Editing an antibody Fv against a WYL domain-containing protein

The starting design is an antibody Fv whose loops sit across a short helix and neighbouring strands of a WYL domain-containing protein from Microscilla marina. Every structure and binding effect described here is computed rather than measured.

Target sequence, possibly a single domain of the protein: MKHSFGLYISETPPETVVLSMNHARAQYFKAQPLFDYDEQHVLIDNEQEFRLQKKLIINYELMMELAKLGASVKVLAPKSLQTQLKQYLAAAMSQYP

Starting design: VH: EVQLVESGGGLVQPGGSLRLSCAASEFTFSKYYMSWVRQAPGKGLEWVSVIYRRGSTYYADSVKGRFTISRDSSKNTLYLQMNSLRAEDTAVYYCARNIYNTPMDYWGQGTLVTVSS VL: DIQMTQPPSPLFASVGDRVTITCRASQSVYNVGAWYQQKPGKAPKLLIYKTDSLESGVPSRFSGSGSETEFTLTISSLQPDDFATYYCQQYYNGVWTFGQGTKVEIK

Folding the sequences together gives this model.
Amino acid sequence: MKHSFGLYISETPPETVVLSMNHARAQYFKAQPLFDYDEQHVLIDNEQEFRLQKKLIINYELMMELAKLGASVKVLAPKSLQTQLKQYLAAAMSQYP
Amino acid sequence: EVQLVESGGGLVQPGGSLRLSCAASEFTFSKYYMSWVRQAPGKGLEWVSVIYRRGSTYYADSVKGRFTISRDSSKNTLYLQMNSLRAEDTAVYYCARNIYNTPMDYWGQGTLVTVSS
Amino acid sequence: DIQMTQPPSPLFASVGDRVTITCRASQSVYNVGAWYQQKPGKAPKLLIYKTDSLESGVPSRFSGSGSETEFTLTISSLQPDDFATYYCQQYYNGVWTFGQGTKVEIK
Repeated sequence: MKHSFGLYISETPPETVVLSMNHARAQYFKAQPLFDYDEQHVLIDNEQEFRLQKKLIINYELMMELAKLGASVKVLAPKSLQTQLKQYLAAAMSQYP
Repeated sequence: EVQLVESGGGLVQPGGSLRLSCAASEFTFSKYYMSWVRQAPGKGLEWVSVIYRRGSTYYADSVKGRFTISRDSSKNTLYLQMNSLRAEDTAVYYCARNIYNTPMDYWGQGTLVTVSS
Repeated sequence: DIQMTQPPSPLFASVGDRVTITCRASQSVYNVGAWYQQKPGKAPKLLIYKTDSLESGVPSRFSGSGSETEFTLTISSLQPDDFATYYCQQYYNGVWTFGQGTKVEIK
């Protein structure tokens, strides 16, 4: 399989994605952002929390990048992405006793 | 104490231009987002424009192409250049400091702009 | 683009009343809202941010709560100084939006 992007939904319009992470994890995200962002996308940036809001196309690549981050980043929105991510991680976890 | 003082308001004819200033004290101006918010007489608050720390600017649709927000960090001053003014632009104009994209924690006292024949 | 709706003005109340003002967003918002107080001839003053965080120097009788589309400002025991207009505010995808305001007037 050369690319899995063609199998993931491509006609879904961009949705507002909201991510939250603690201050320590935010330093890593800011150094190597998962996606391009600027100041209009930053909702909170203080000593406790870094929170981003950006309209993104939700595709396989985005879900895999979020899965790779595990518990370091919490998806606050949309609920559809929360559901997809939860299902993916639950299926992976079910492979182990 | 953080203070924001607007100036430059006045009476202007439709199609005219005006430049508002907002002098800031007690904080480093370029380390915050800064906004203009207006309030028409007897009406509610309406966001007008923001300038971010890195200098990018954004505008409400009602003023795009007519208004320009800018700043001079050496003078700790925010500006709003208003061109092609319309009667609907009549309002008290406030400058405000944003912490991030949500709360506006400090506001000036406002300057009145009246657009009338 | 979102719209914020508050109860129409005026909202009549007496000193000592519990006053509740509910603001509704036309879409779910995930950056929780702010509340401002404004008195005639004065600039707005921040009361509540992040839905339920009290701004420094604001009396503890003010509180905020809310969820995805509904945000509430509560004044637990109205004082004479609290007769004013209250605005809710949200930020969504590059735009700050205020409610139309709710004026709290003496009954």

Numbering runs sequentially along each chain. Heavy-chain Tyr33, Tyr52, Arg53, Arg54 and Tyr58 gather around Glu39 and Gln40 in the target's helix, while CDR-H3, the third heavy-chain binding loop, reaches target Ile44 and Asp45. The light chain covers strand residues, including target Thr16, Val18 and Leu43. This design is the current lead as we begin.

1. What happens with heavy-chain Tyr100→Ser plus light-chain Asn31→Asp/Gly94→Asp? Tyr100, in CDR-H3, rests on target Ile44 and Asp45 and hydrogen-bonds to the Asp45 backbone. Asn31 has no stable contact, and Gly94 grazes target Gln40. Result: The combination is predicted to be strongly deleterious. No reliable pose emerges. Adding carboxylates near an already acidic site may be costly, but the edits cannot be judged separately.

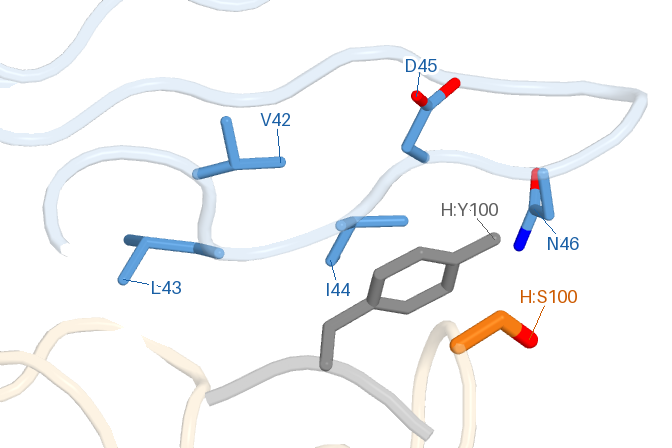
Heavy-chain Tyr100→Ser is overlaid on the earlier pose, with the old side chain gray, the new one orange and target Val42 through Asn46 blue. In every panel, a dashed line is a polar contact in that particular model; the text follows the consensus of the predictions, so the two can differ.

2. How does light-chain Asn93→Asp fare? This CDR-L3 asparagine hydrogen-bonds to target Thr16, bonds through its backbone to Gln53, and leans on Lys55. Result: The edit is predicted to be neutral and is not kept. Aspartate forms a salt bridge with target Lys55, and light-chain Tyr92 settles against target Gln53. However, the asparagine's hydrogen bonds disappear and heavy-chain Asn101 releases target Gln40, so gains and losses plausibly cancel.

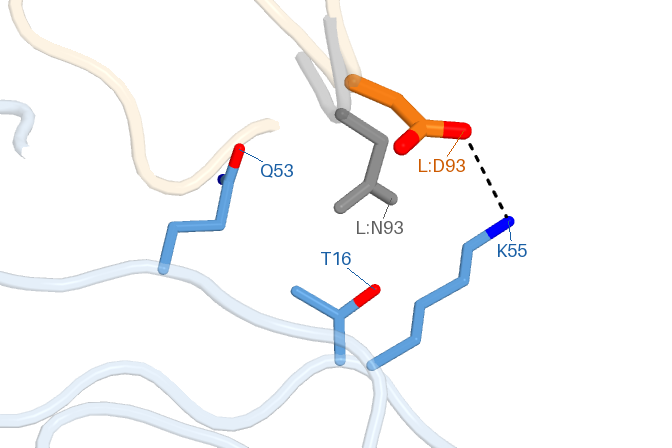
Light-chain Asn93→Asp is shown with target Thr16, Gln53 and Lys55.

3. What would you expect from heavy-chain Tyr52→Trp/Arg54→Ser/Ile99→Asp? In CDR-H2, Tyr52 lies against target Glu39 and Gln40, while Arg54 touches Glu39 and hydrogen-bonds to it through its own backbone. Ile99, in CDR-H3, has no lasting target contact. Result: These edits are predicted to be strongly deleterious. The antibody cannot be placed with confidence, so contacts offer no explanation.

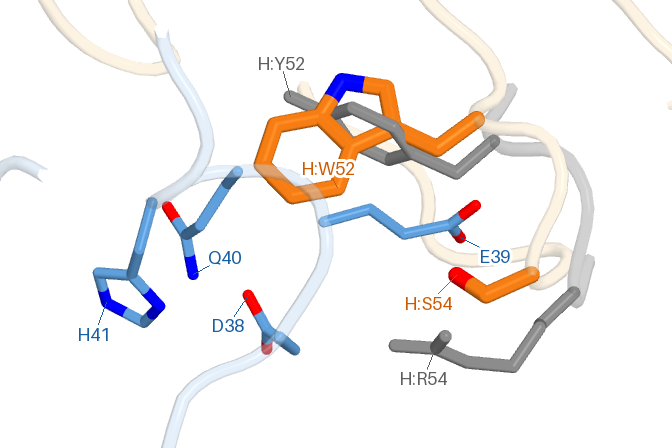
Heavy-chain Tyr52→Trp/Arg54→Ser is superimposed on the earlier pose beside target Asp38 through His41.

4. And heavy-chain Tyr52→Trp/Arg54→Ser, leaving Ile99 alone? The same contacts with target Glu39 and Gln40 are at stake. Result: The pair is also predicted to be strongly deleterious, again without a dependable pose. The loss therefore does not require Asp99. Tryptophan's larger ring may fit poorly against the helix, though this round cannot separate that from removing the arginine.

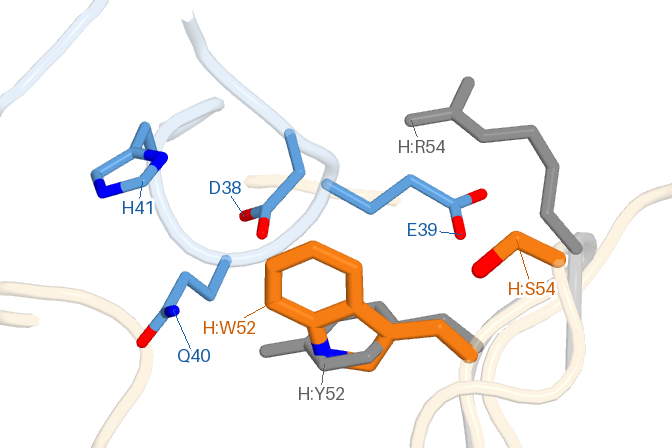
Heavy-chain Tyr52→Trp/Arg54→Ser is laid onto the earlier pose near target Glu39 and Gln40.

5. What about heavy-chain Ser56→Asn/Tyr58→Leu with light-chain Asn93→Gln? In CDR-H2, Ser56 only brushes target Glu39, whereas Tyr58 rests on and hydrogen-bonds to Gln40. Asn93 meets target Thr16, Gln53 and Lys55. Result: This set is predicted to be deleterious, and its placement is uncertain. Leucine cannot reproduce a tyrosine's side-chain hydrogen bond, which is one possible cause among the three edits.

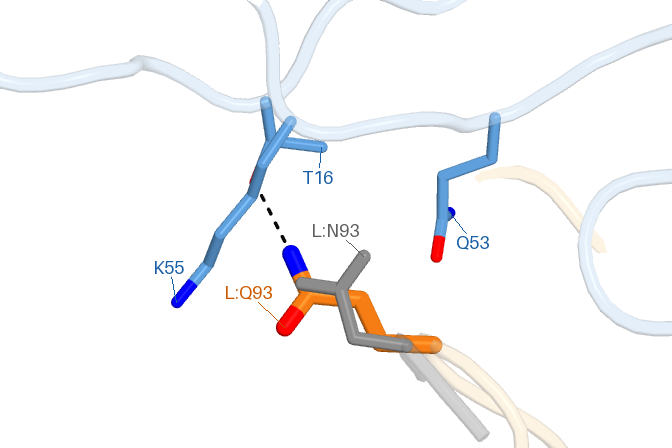
Light-chain Asn93→Gln appears beside target Thr16, Gln53 and Lys55.

6. What does heavy-chain Tyr33→Lys do? This CDR-H1 ring lies against target Glu39, and lysine carries the charge opposite to glutamate's. Result: The swap is predicted to be strongly deleterious. No trustworthy pose remains. A flexible charged chain probably cannot replace the ring's flat surface or its support for neighbouring loops.

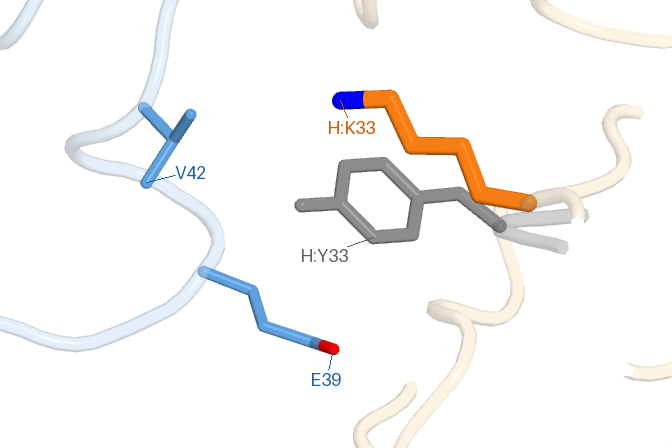
Heavy-chain Tyr33→Lys is shown with target Glu39 and Val42.

7. How about light-chain Tyr91→Val? From CDR-L3, the tyrosine covers target Leu43 and hydrogen-bonds to the backbone of Gln40. Result: Valine is predicted to be deleterious, leaving the pose in doubt. It is hydrophobic but short and lacks a hydroxyl, so it probably cannot span the two target residues.

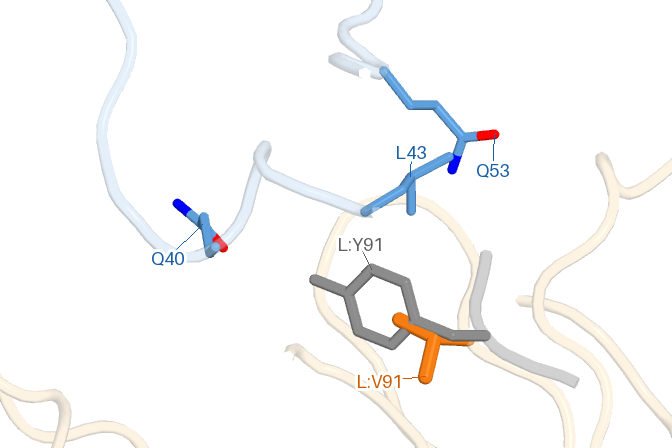
Light-chain Tyr91→Val is drawn with target Gln40, Leu43 and Gln53.

8. What follows from heavy-chain Pro103→Glu with light-chain Tyr92→Ser? Pro103, in CDR-H3, makes no persistent target contact. Tyr92, in CDR-L3, sits on target Thr16 and hydrogen-bonds to it. Result: The pair is predicted to be beneficial, and this variant becomes the current lead. Ser92 hydrogen-bonds to target Gln53, and heavy-chain Thr102 now rests on target Leu43, while Glu103 has no steady partner on the target. A small hydroxyl side chain may suit this polar patch, and removing proline may let CDR-H3 adjust, but neither edit is tested alone.

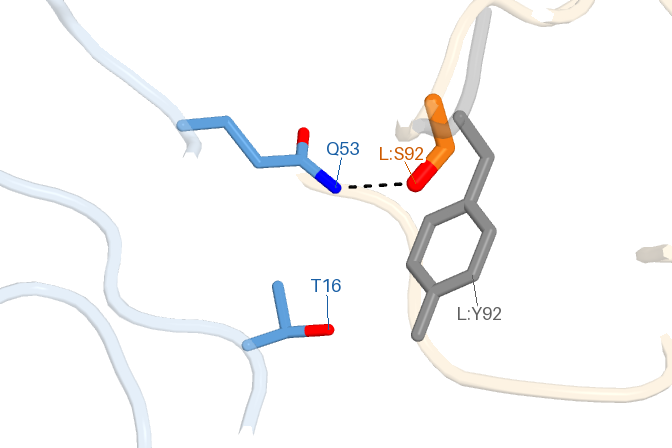
Light-chain Tyr92→Ser appears with target Thr16 and Gln53.

9. Where do heavy-chain Thr102→Leu and light-chain Asn93→Thr take us? Thr102, in CDR-H3, touches target Leu43, while Asn93 hydrogen-bonds to target Thr16 and leans on Lys55. Result: Together they are predicted to be deleterious. Leu102 contacts target Leu43 and Ile44. Thr93 hydrogen-bonds to target Gln53, but light-chain Ser92 loses its own bond there. The added hydrophobic contact apparently fails to repay the rearrangement, though either edit could be responsible.

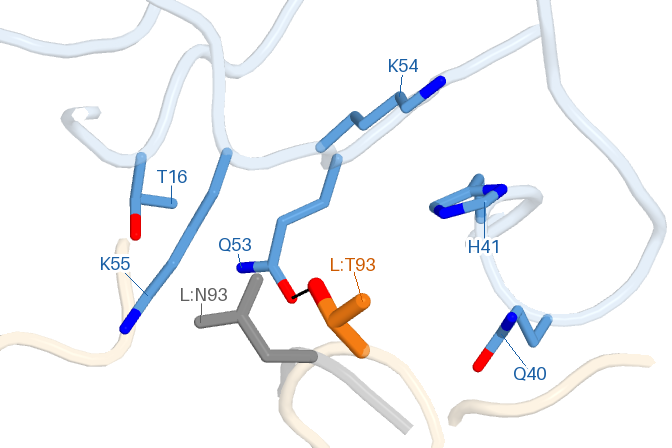
Light-chain Asn93→Thr is shown among target Thr16, Gln40, His41 and Gln53 through Lys55.

10. What comes of light-chain Asn31→Gly? This CDR-L1 asparagine makes only glancing contact with target Arg51. Result: Glycine is predicted to be beneficial and joins the current lead. It merely skims target Leu43, but the backbone of neighbouring light-chain Tyr30 gains a hydrogen bond to target Arg51, while light-chain Lys50 leaves target Ile44. The benefit is probably indirect, with glycine giving the loop room or flexibility to present its backbone.

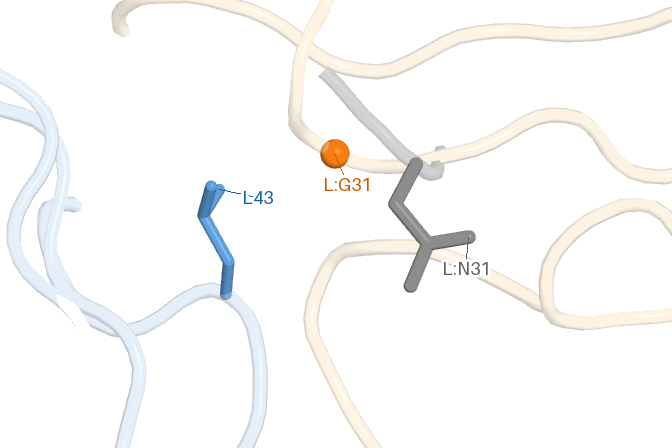
Light-chain Asn31→Gly is shown near target Leu43, with the old binder laid onto the new pose.

11. What does heavy-chain Arg54→Ser do by itself? The arginine lies along target Glu39 and bonds to it through its backbone. Result: The change is predicted to be neutral, and the current lead stands. Serine preserves the backbone bond and adds a side-chain hydrogen bond to Glu39, which may offset the lost packing. This casts suspicion on Trp52 in rounds 3 and 4, although the surrounding design has since changed.

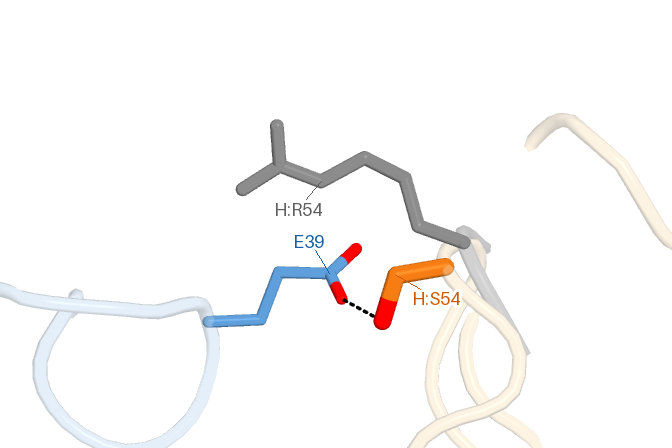
Heavy-chain Arg54→Ser is drawn beside target Glu39.

12. How does heavy-chain Thr102→Phe turn out? The threonine rests against target Leu43, a hydrophobic strand residue. Result: Phenylalanine is predicted to be deleterious. It contacts target Val42 and Leu43, and light-chain Tyr30 gains contact with target Thr16. Meanwhile target Glu39 loses its packing with heavy-chain Tyr33, its salt bridge with heavy-chain Arg53 and its bond to the heavy-chain Arg54 backbone. The bulky ring seems to gain local contact by disturbing the grip on the helix.

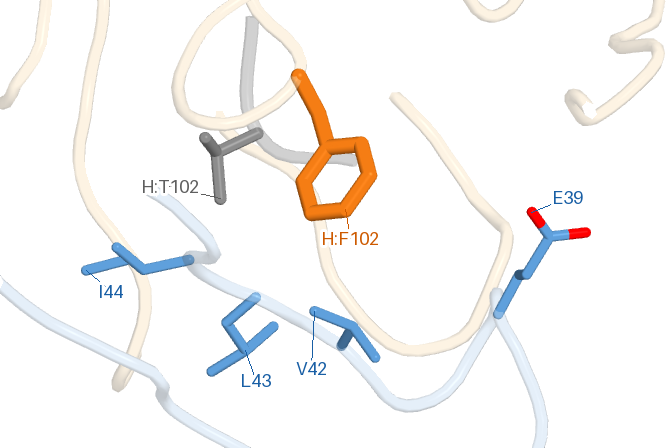
Heavy-chain Thr102→Phe appears with target Glu39, Val42, Leu43 and Ile44.

13. What would you predict for heavy-chain Ile99→Gly/Tyr100→Gly/Thr102→Asn? Within CDR-H3, Ile99 has no stable target contact, Tyr100 rests on target Asp45 and bonds to its backbone, and Thr102 touches target Leu43. Result: The trio is predicted to be beneficial and is carried into the current lead. Gly100 forms a backbone-to-backbone hydrogen bond with target Asp45, and Asn102 bonds to the backbone of target Val42 and Leu43. Heavy-chain Asn101 trades the backbone of target Glu39 and Val42 for Asn46. Light-chain Val32 and Lys50 meet target Leu43 and Ile44 respectively, while light-chain Asn93 loses its bond to target Thr16. A slimmer, more flexible loop may follow the strand's backbone more closely, but the credit belongs to the group.

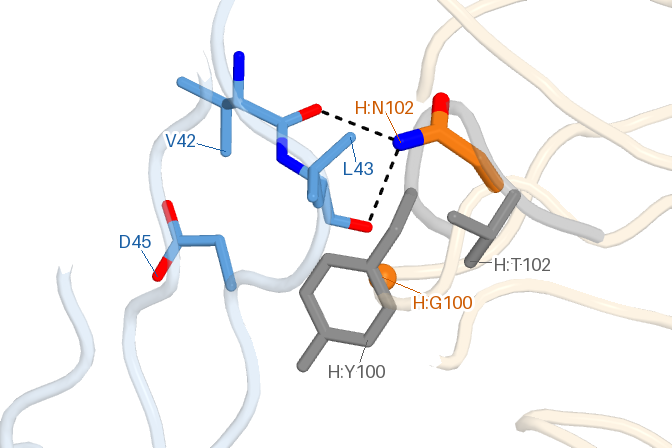
Heavy-chain Tyr100→Gly/Thr102→Asn is shown with target Val42, Leu43 and Asp45, the old binder overlaid on the new pose.

14. How does heavy-chain Arg54→Ser behave in this setting? The arginine now has a salt bridge to target Glu39, besides its packing and backbone bond. Result: The edit is again predicted to be neutral and is set aside. Serine hydrogen-bonds to Glu39, but heavy-chain Arg53 loses its salt bridge there, and heavy-chain Tyr58 loses its bond to target Gln40. The contacts do not explain why these losses cost so little.

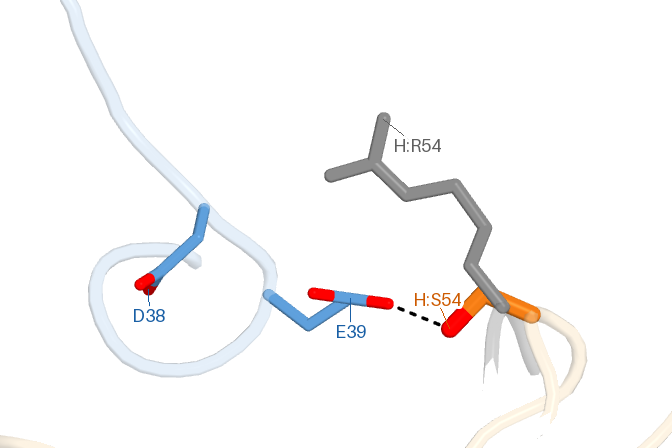
Heavy-chain Arg54→Ser is shown beside target Asp38 and Glu39.

15. And what of light-chain Asn93→Asp in the current lead? Here the asparagine only grazes target Gln40 and His41. Result: Aspartate is predicted to be neutral and is not adopted. It hydrogen-bonds to Gln40, a gain perhaps balanced by the cost of drawing a charged group away from water.

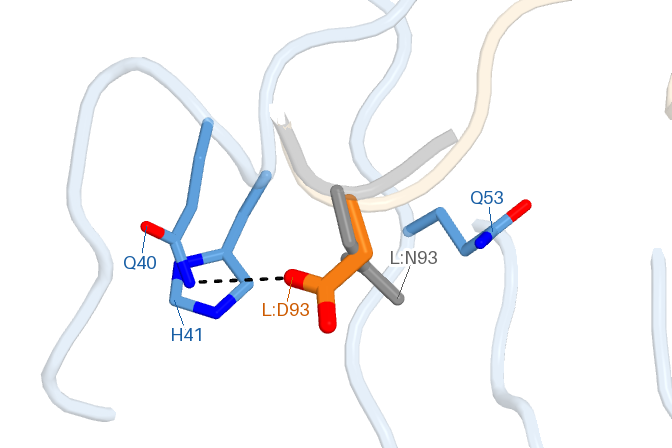
Light-chain Asn93→Asp appears with target Gln40, His41 and Gln53.

The best design overall comes from round 13 and is predicted to be far better than the start, with a confidently modelled interface. It carries heavy-chain Ile99→Gly/Tyr100→Gly/Thr102→Asn/Pro103→Glu and light-chain Asn31→Gly/Tyr92→Ser.

Final design: VH: EVQLVESGGGLVQPGGSLRLSCAASEFTFSKYYMSWVRQAPGKGLEWVSVIYRRGSTYYADSVKGRFTISRDSSKNTLYLQMNSLRAEDTAVYYCARNGGNNEMDYWGQGTLVTVSS VL: DIQMTQPPSPLFASVGDRVTITCRASQSVYGVGAWYQQKPGKAPKLLIYKTDSLESGVPSRFSGSGSETEFTLTISSLQPDDFATYYCQQYSNGVWTFGQGTKVEIK

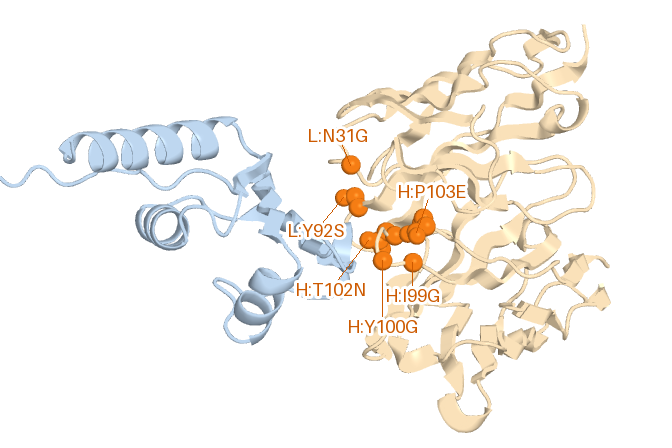
The whole final complex shows the target in pale blue, the binder in pale orange and side chains that differ from the start as orange spheres.

So what does this target want from a binder? At the helix, the predictions favor tyrosines around target Glu39 and Gln40: heavy-chain Tyr52 and Tyr58, and light-chain Tyr91, which also covers target Leu43. Heavy-chain Arg53 supplies positive charge to target Glu39 and Asp45, while heavy-chain position 54 accepts arginine or serine.

Along target Val42 through Asn46, they favor a CDR-H3 of small and polar residues, with heavy-chain Gly100, Asn101 and Asn102 together making hydrogen bonds, largely to backbone. On the light chain, they favor glycine beside Tyr30, whose ring lies on target Val18, Gln53 and Ala77. Light-chain Val32 and Lys50 provide nonpolar contact with target Leu43 and Ile44, and light-chain Ser92 offers a hydroxyl to target Gln53.

The predictions argue against lysine at heavy-chain 33, valine at light-chain 91 and phenylalanine at heavy-chain 102. Heavy-chain Trp52, Leu58 and Leu102, and aspartates at light-chain 31 and 94, are also suspect, though seen only in combinations. Overall, the predictions favor a close, hydrogen-bonded fit to the strand over added hydrophobic bulk.